# Nanobody mutants against Flowering-promoting factor 1

The target was Flowering-promoting factor 1, from rosids.

Target sequence: MSGVWTFKNGVMRLVENPQGETSSRKKALVHLPSGEVVSSYSMLEEILTGLGWERYYGRDPDLFQFHKRSSIDLISLPGDFSKFNSVHMYDIVIKNPNIFHVRDT

Starting nanobody, numbered sequentially along the chain: QVQLQESGGGLVQAGGSLRLSCAVSGIIASTYIMYWYRQAPGKQRELVAIILRDGETIYADSAKGRFTISRDNTKNTVYLQMDNLKPEDTAVYYCNAYRDRENYWGQGTQVTVSS

Predicted structure:
Amino acid sequence: MSGVWTFKNGVMRLVENPQGETSSRKKALVHLPSGEVVSSYSMLEEILTGLGWERYYGRDPDLFQFHKRSSIDLISLPGDFSKFNSVHMYDIVIKNPNIFHVRDT
Amino acid sequence: QVQLQESGGGLVQAGGSLRLSCAVSGIIASTYIMYWYRQAPGKQRELVAIILRDGETIYADSAKGRFTISRDNTKNTVYLQMDNLKPEDTAVYYCNAYRDRENYWGQGTQVTVSS
């Protein structure tokens, strides 16, 4: 048996390496001012918009992207929230200093 | 004075390997989250790899299976081993150290992969 089904947030997902503490840790993005976990793109959009980010509609319509007038950086996320992972979370942290935190779940 | 100095870039053939180094001074790298980013001409800066304070590593999809981030605490240096390089890996590679309100960037090192 190479994988284990897990239940999280009402969703069953196959975890192929459940024993790997260094390779399979699930992460959550926390909004420090509110103390809340970012649980949807709707919530994330509200937070980022309040920080001065605006939706960016680039060449790839399958992306969920933001830009900011004060920065040349772009936040580029997968259109499907189920693909939002730790890489995207840490990218958001560095682009919004002292606003977000990534923690293990 | 905090400095992050990247080195090890250069010109390499497709399929080749390079090892980038980020020499850190003025801070202790193992107490920061250390990142590698890259930026190709005309594109936004893209996250490549992360090494957390506890040593956990995280990779962007473009880097998985080909790149390895590591840290040598005795040399206060972070590495990016890049194997099976492709022309699309051509970019300036940047090291970053992040902790709380501290956000330090290096100046970057050029990697050029020829076909």

Structures were computed, and each swap's effect was inferred from the predicted interface rather than measured.

## 1. E56→V + Y98→L

This mutant ranked far worse than the starting design, the first baseline, and could not be placed reliably. In CDR2, E56 had formed salt bridges with target R25 and K27. In CDR3, Y98 had covered target V93, I94 and P97 and hydrogen-bonded to the N98 backbone. Valine and leucine offered neither charge nor hydroxyl.

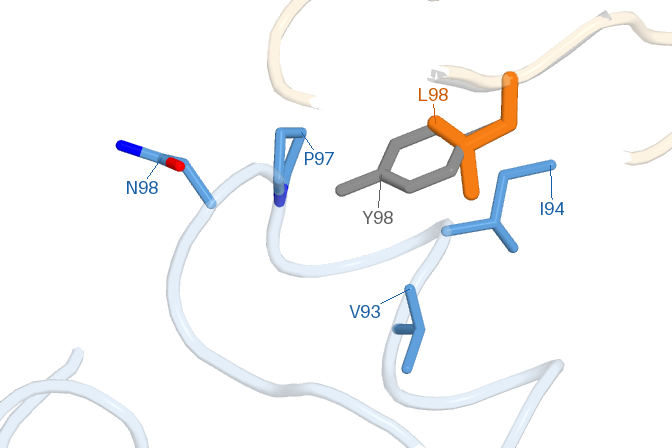
Y98→L laid onto the baseline pose, with the old side chain gray, the new one orange, and target V93, I94, P97 and N98 blue. Each close-up shows one of several predicted models, with close polar atoms joined by dashes; the discussion ignores those that don't recur across predictions.

## 2. E56→D + Y98→F

The pair made a far poorer predicted binder. The pose shifted, and the shorter D56 held no stable contact. F98 still touched target V93 and I94 but lost P97 and the N98 hydrogen bond. Preserving charge and ring was not enough.

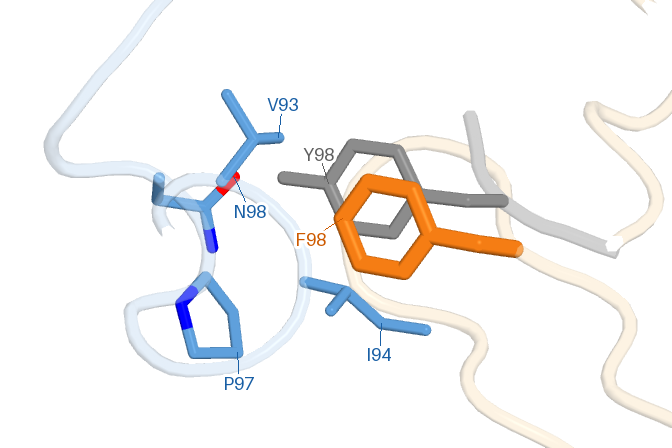
Y98→F beside target V93, I94, P97 and N98.

## 3. Y35→E

The swap underperformed badly in silico, leaving the pose uncertain. Y35, in CDR1, had rested against target Y90 and I94 and hydrogen-bonded to the Y90 backbone. A carboxylate probably suited this largely nonpolar spot poorly.

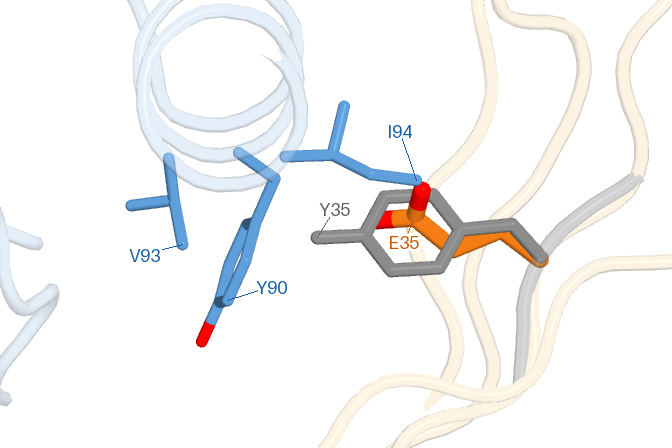
Y35→E laid onto the baseline pose near target Y90, V93 and I94.

## 4. L52→W + Y98→D

This mutant ranked far worse, with no dependable pose. L52, in CDR2, had leaned on target Y90. Tryptophan added bulk there, while aspartate replaced a ring with a charge beside target V93, I94 and P97. Either could have been responsible.

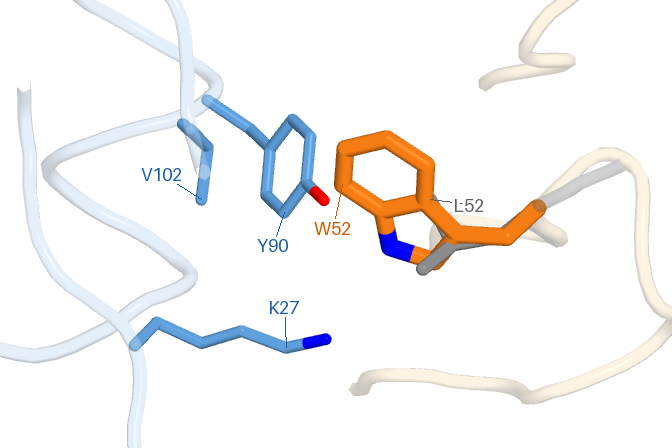
L52→W laid onto the baseline pose near target K27, Y90 and V102.

## 5. Y59→M + Y98→G

Predicted binding was far poorer, and no clear pose emerged. Y59, in CDR2, had only grazed target V87. Glycine removed the whole Y98 side chain, which seemed the likelier cause, though it was not tested alone.

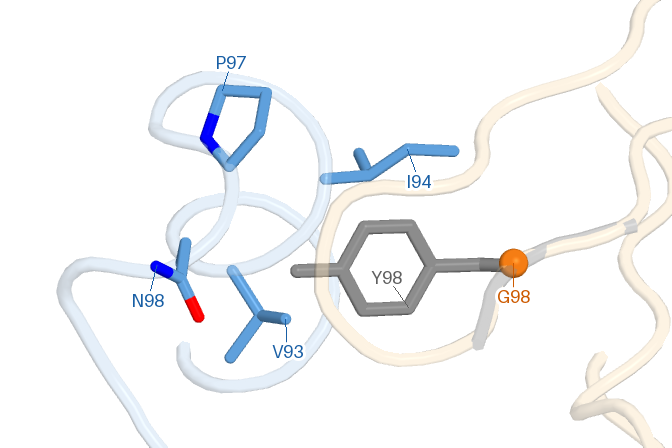
Y98→G laid onto the baseline pose near target V93, I94, P97 and N98.

## 6. Y35→H

Histidine ranked far below the baseline and gave no reliable pose. Its shorter, more polar ring apparently could not reproduce tyrosine's fit against target Y90 and I94.

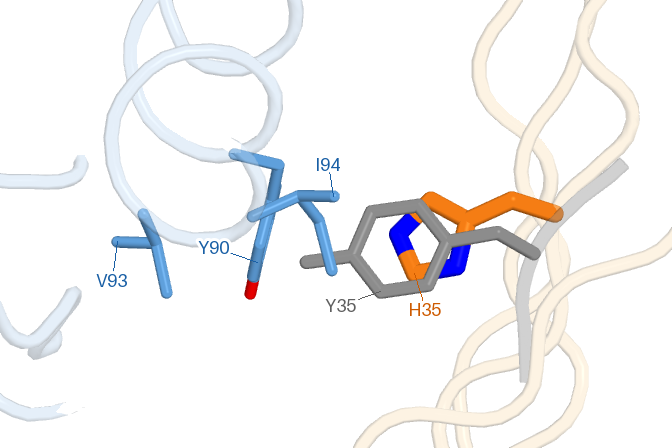
Y35→H beside target Y90, V93 and I94.

## 7. I50→L + N103→Q

This mutant outperformed the baseline in silico and replaced it. In CDR2, L50 kept isoleucine's contact with target Y90. In CDR3, N103 had only brushed target I94 and P97, whereas the longer Q103 hydrogen-bonded to the I94 backbone. Binder L47 gained target V87, while Y35 lost its hydrogen bond and W105 its contact with I94. Glutamine's reach may have helped, but neither swap was isolated.

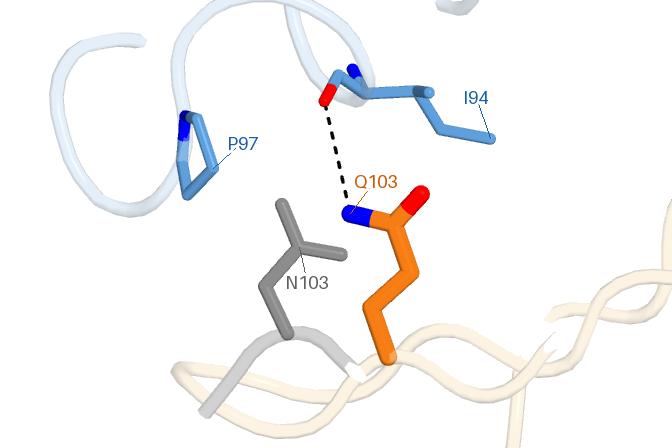
N103→Q beside target I94 and P97.

## 8. E56→D

On its own, this swap ranked worse. In the new baseline, E56 paired with target K27, despite lying near the like-charged target D104. D56 made no lasting contact, suggesting that the acid needed glutamate's extra methylene to reach the lysine.

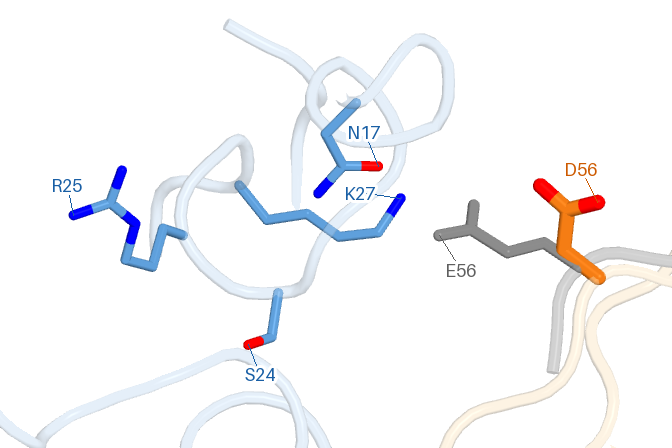
E56→D beside target N17, S24, R25 and K27.

## 9. I58→T + Y98→T

The double threonine mutant was a much poorer predicted binder, without a trustworthy pose. I58, in CDR2, had lain against target S86, V87 and Y90, and Y98 against V93 and I94. Both swaps removed nonpolar surface, and their costs could not be separated.

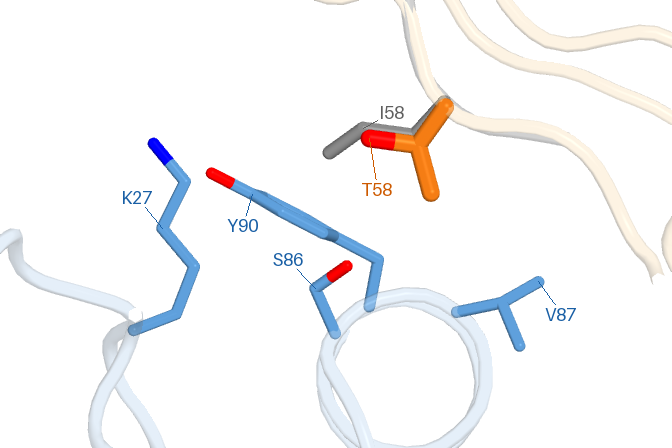
I58→T laid onto the baseline pose near target K27, S86, V87 and Y90.

## 10. Y35→N + L52→N

These swaps underperformed in silico. N35 kept target I94 but lost Y90, while N52 exchanged leucine's packing against Y90 for a hydrogen bond. Binder R45 gained a backbone hydrogen bond to target K95, and L47 reached Y90. The pose survived, unlike with earlier swaps at 35, but the new bonds apparently did not repay the lost packing.

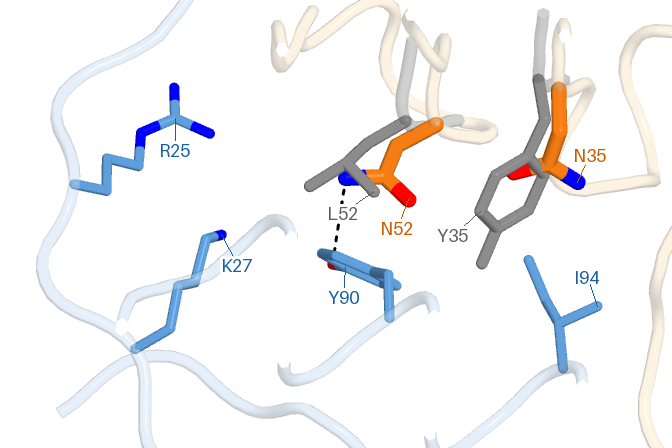
Y35→N + L52→N beside target R25, K27, Y90 and I94.

## 11. L50→W + T57→N

The ranking fell sharply, and the pose became uncertain. T57, in CDR2, had made no stable contact, whereas L50 had sat against target Y90. Crowding by tryptophan was a plausible but unisolated cause.

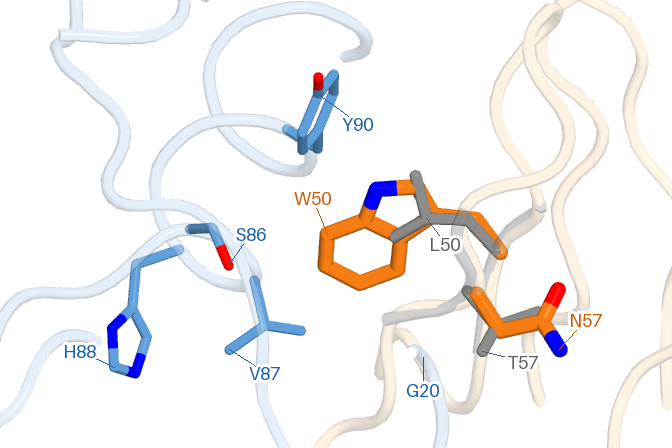
L50→W laid onto the baseline pose near target G20, S86, V87, H88 and Y90.

## 12. Y35→W + Y59→R

This mutant ranked far worse and found no convincing pose. Tryptophan enlarged the ring facing target Y90 and I94, and arginine added charge where Y59 had skimmed V87. The earlier sensitivity of position 35 made it the stronger suspect.

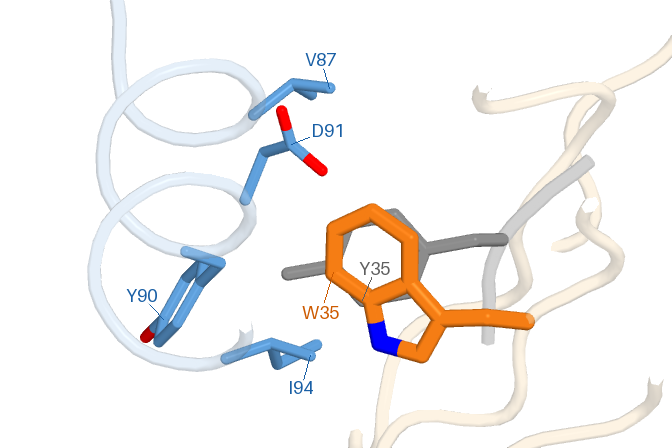
Y35→W beside target V87, Y90, D91 and I94.

## 13. D54→R

Reversing this CDR2 charge gave a far poorer predicted binder. The pose shifted, and binder Y35 regained its hydrogen bond to the target Y90 backbone. Neither D54 nor R54 held a stable contact, so contacts did not explain the drop. Repulsion from nearby target R25 was one possibility.

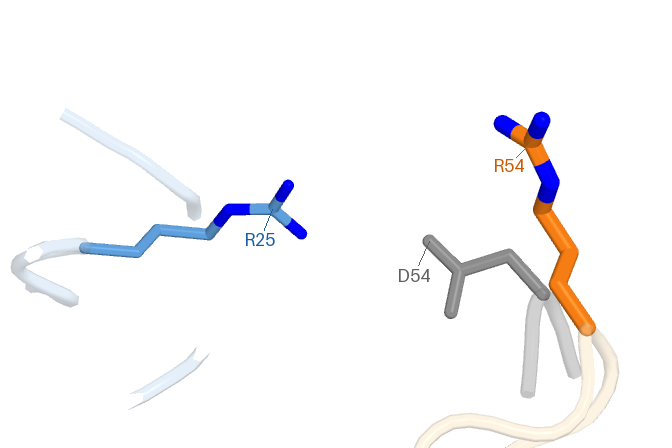
D54→R beside target R25.

## 14. Y59→I

The mutant ranked about level with the baseline and was not kept. The pose shifted, but isoleucine, like tyrosine, only grazed target V87. This peripheral position apparently did not need a ring.

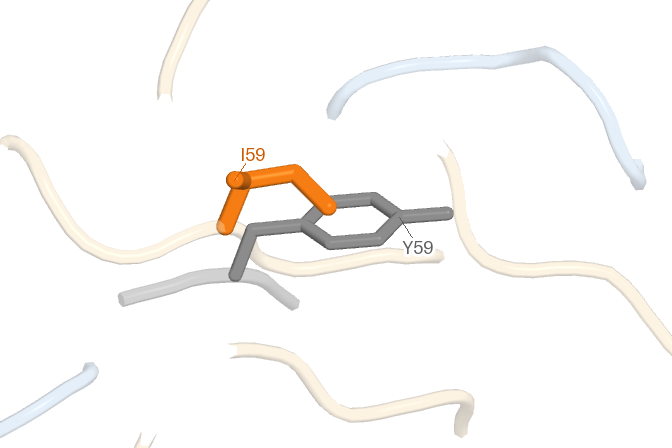
Y59→I, with no target residue close enough to draw.

## 15. Y35→F + L52→W

The pair underperformed heavily in silico and could not be placed with confidence. Both original residues had touched target Y90, and Y35 also I94. Since L52→W came with it, the cost of removing the Y35 hydroxyl remained unknown.

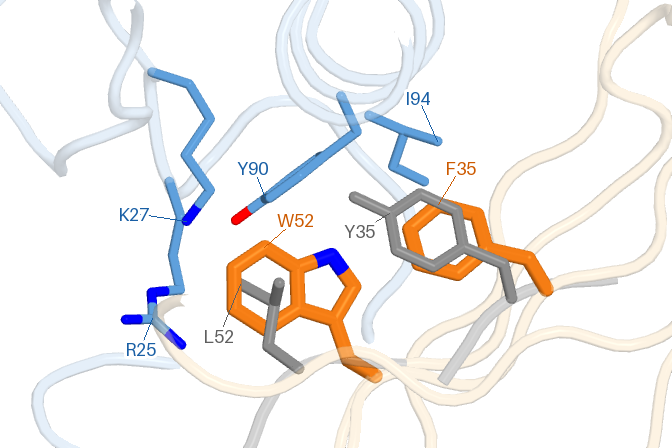
Y35→F + L52→W beside target R25, K27, Y90 and I94.

## 16. R101→G + E102→V

This CDR3 mutant was a better predicted binder and became the baseline. R101 had rested on target N98, whereas G101 only brushed P97 and N98. Binder position 102 made no stable contact before or after. Contacts did not explain the gain, though removing two charges or loosening the loop might have helped.

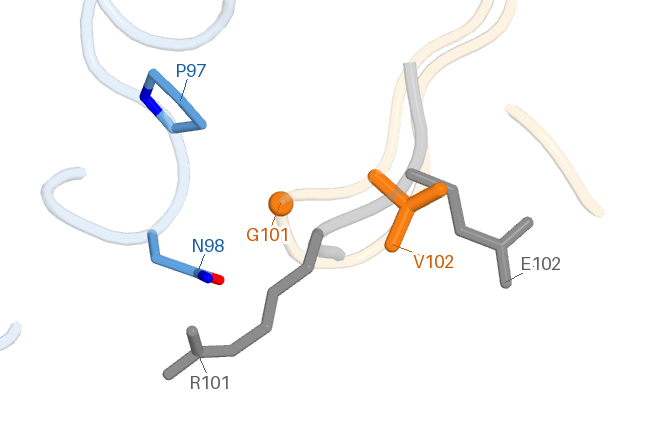
R101→G + E102→V beside target P97 and N98.

## 17. I33→D

The swap ranked better and was carried forward. I33, in CDR1, had touched target Y90, but D33 made no lasting contact. Binder L47 gained Y90 and W105 recovered target I94, while I58 lost V87. The benefit may have come indirectly, through this repacking.

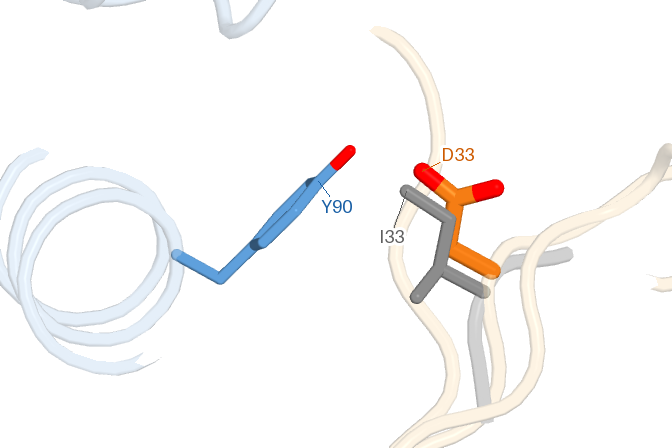
I33→D beside target Y90.

## 18. L52→W

Tested alone, this swap ranked far worse, with no reliable pose. The large indole probably did not fit where leucine had met target Y90. It could therefore have been enough to account for the drops in mutants 4 and 15.

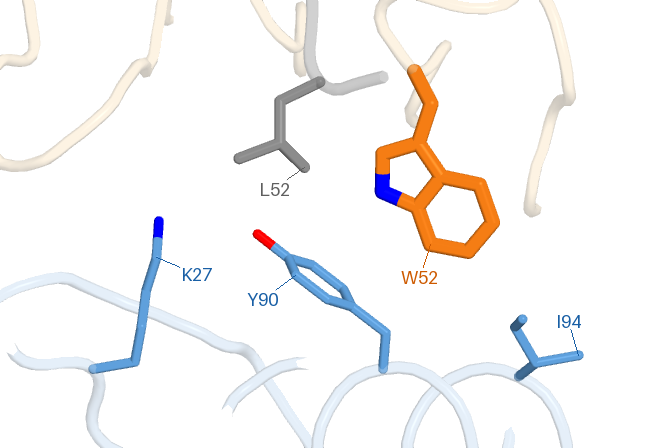
L52→W beside target K27, Y90 and I94.

## Final design

Mutant 17 was the overall best, carrying I33→D + I50→L + R101→G + E102→V + N103→Q. It ranked far better than the start and had a confidently predicted interface.

Final sequence: QVQLQESGGGLVQAGGSLRLSCAVSGIIASTYDMYWYRQAPGKQRELVALILRDGETIYADSAKGRFTISRDNTKNTVYLQMDNLKPEDTAVYYCNAYRDGVQYWGQGTQVTVSS

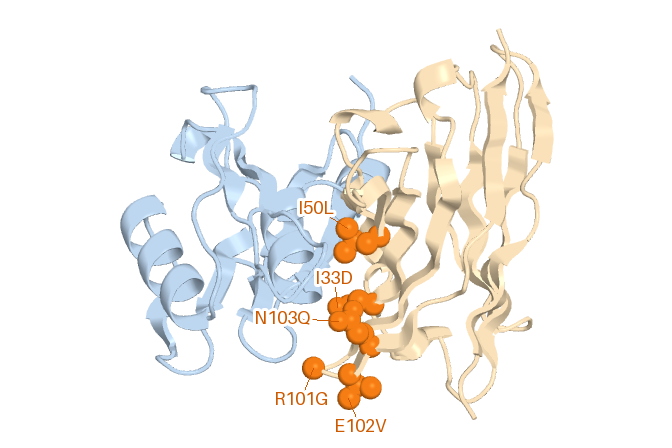
The final complex, with the target pale blue, the binder pale orange and the side chains that differ from the start as orange spheres.

## What the target wanted from a binder

The predictions favored nonpolar cover for the target's helical Y90 and I94. Binder L47, L50, L52 and I58 supplied aliphatic side chains around Y90, Y35 bridged Y90 and I94, and framework Y37 and W105 lay against I94. Y98 covered target V93, I94 and P97. Every mutant altering Y35 or Y98 ranked lower, although Y98 was never swapped alone.

Polar contacts bordered this patch. Binder Y37 hydrogen-bonded to target D91, Y98 to the N98 backbone, and Q103 to the I94 backbone. Near target R25 and K27, the predictions favored acids: the longer glutamate at binder position 56, and aspartate at 54, which paired with R25 in the final model. Position 59 tolerated isoleucine, position 33 did better with aspartate, and 101 and 102 did better together as glycine and valine.

The clearest things to avoid were tryptophan at 52, arginine at 54, aspartate at 56, and glutamate or histidine at 35. Tryptophan at 35 or 50 and threonine at 58 were also suspect, but only on evidence from paired swaps.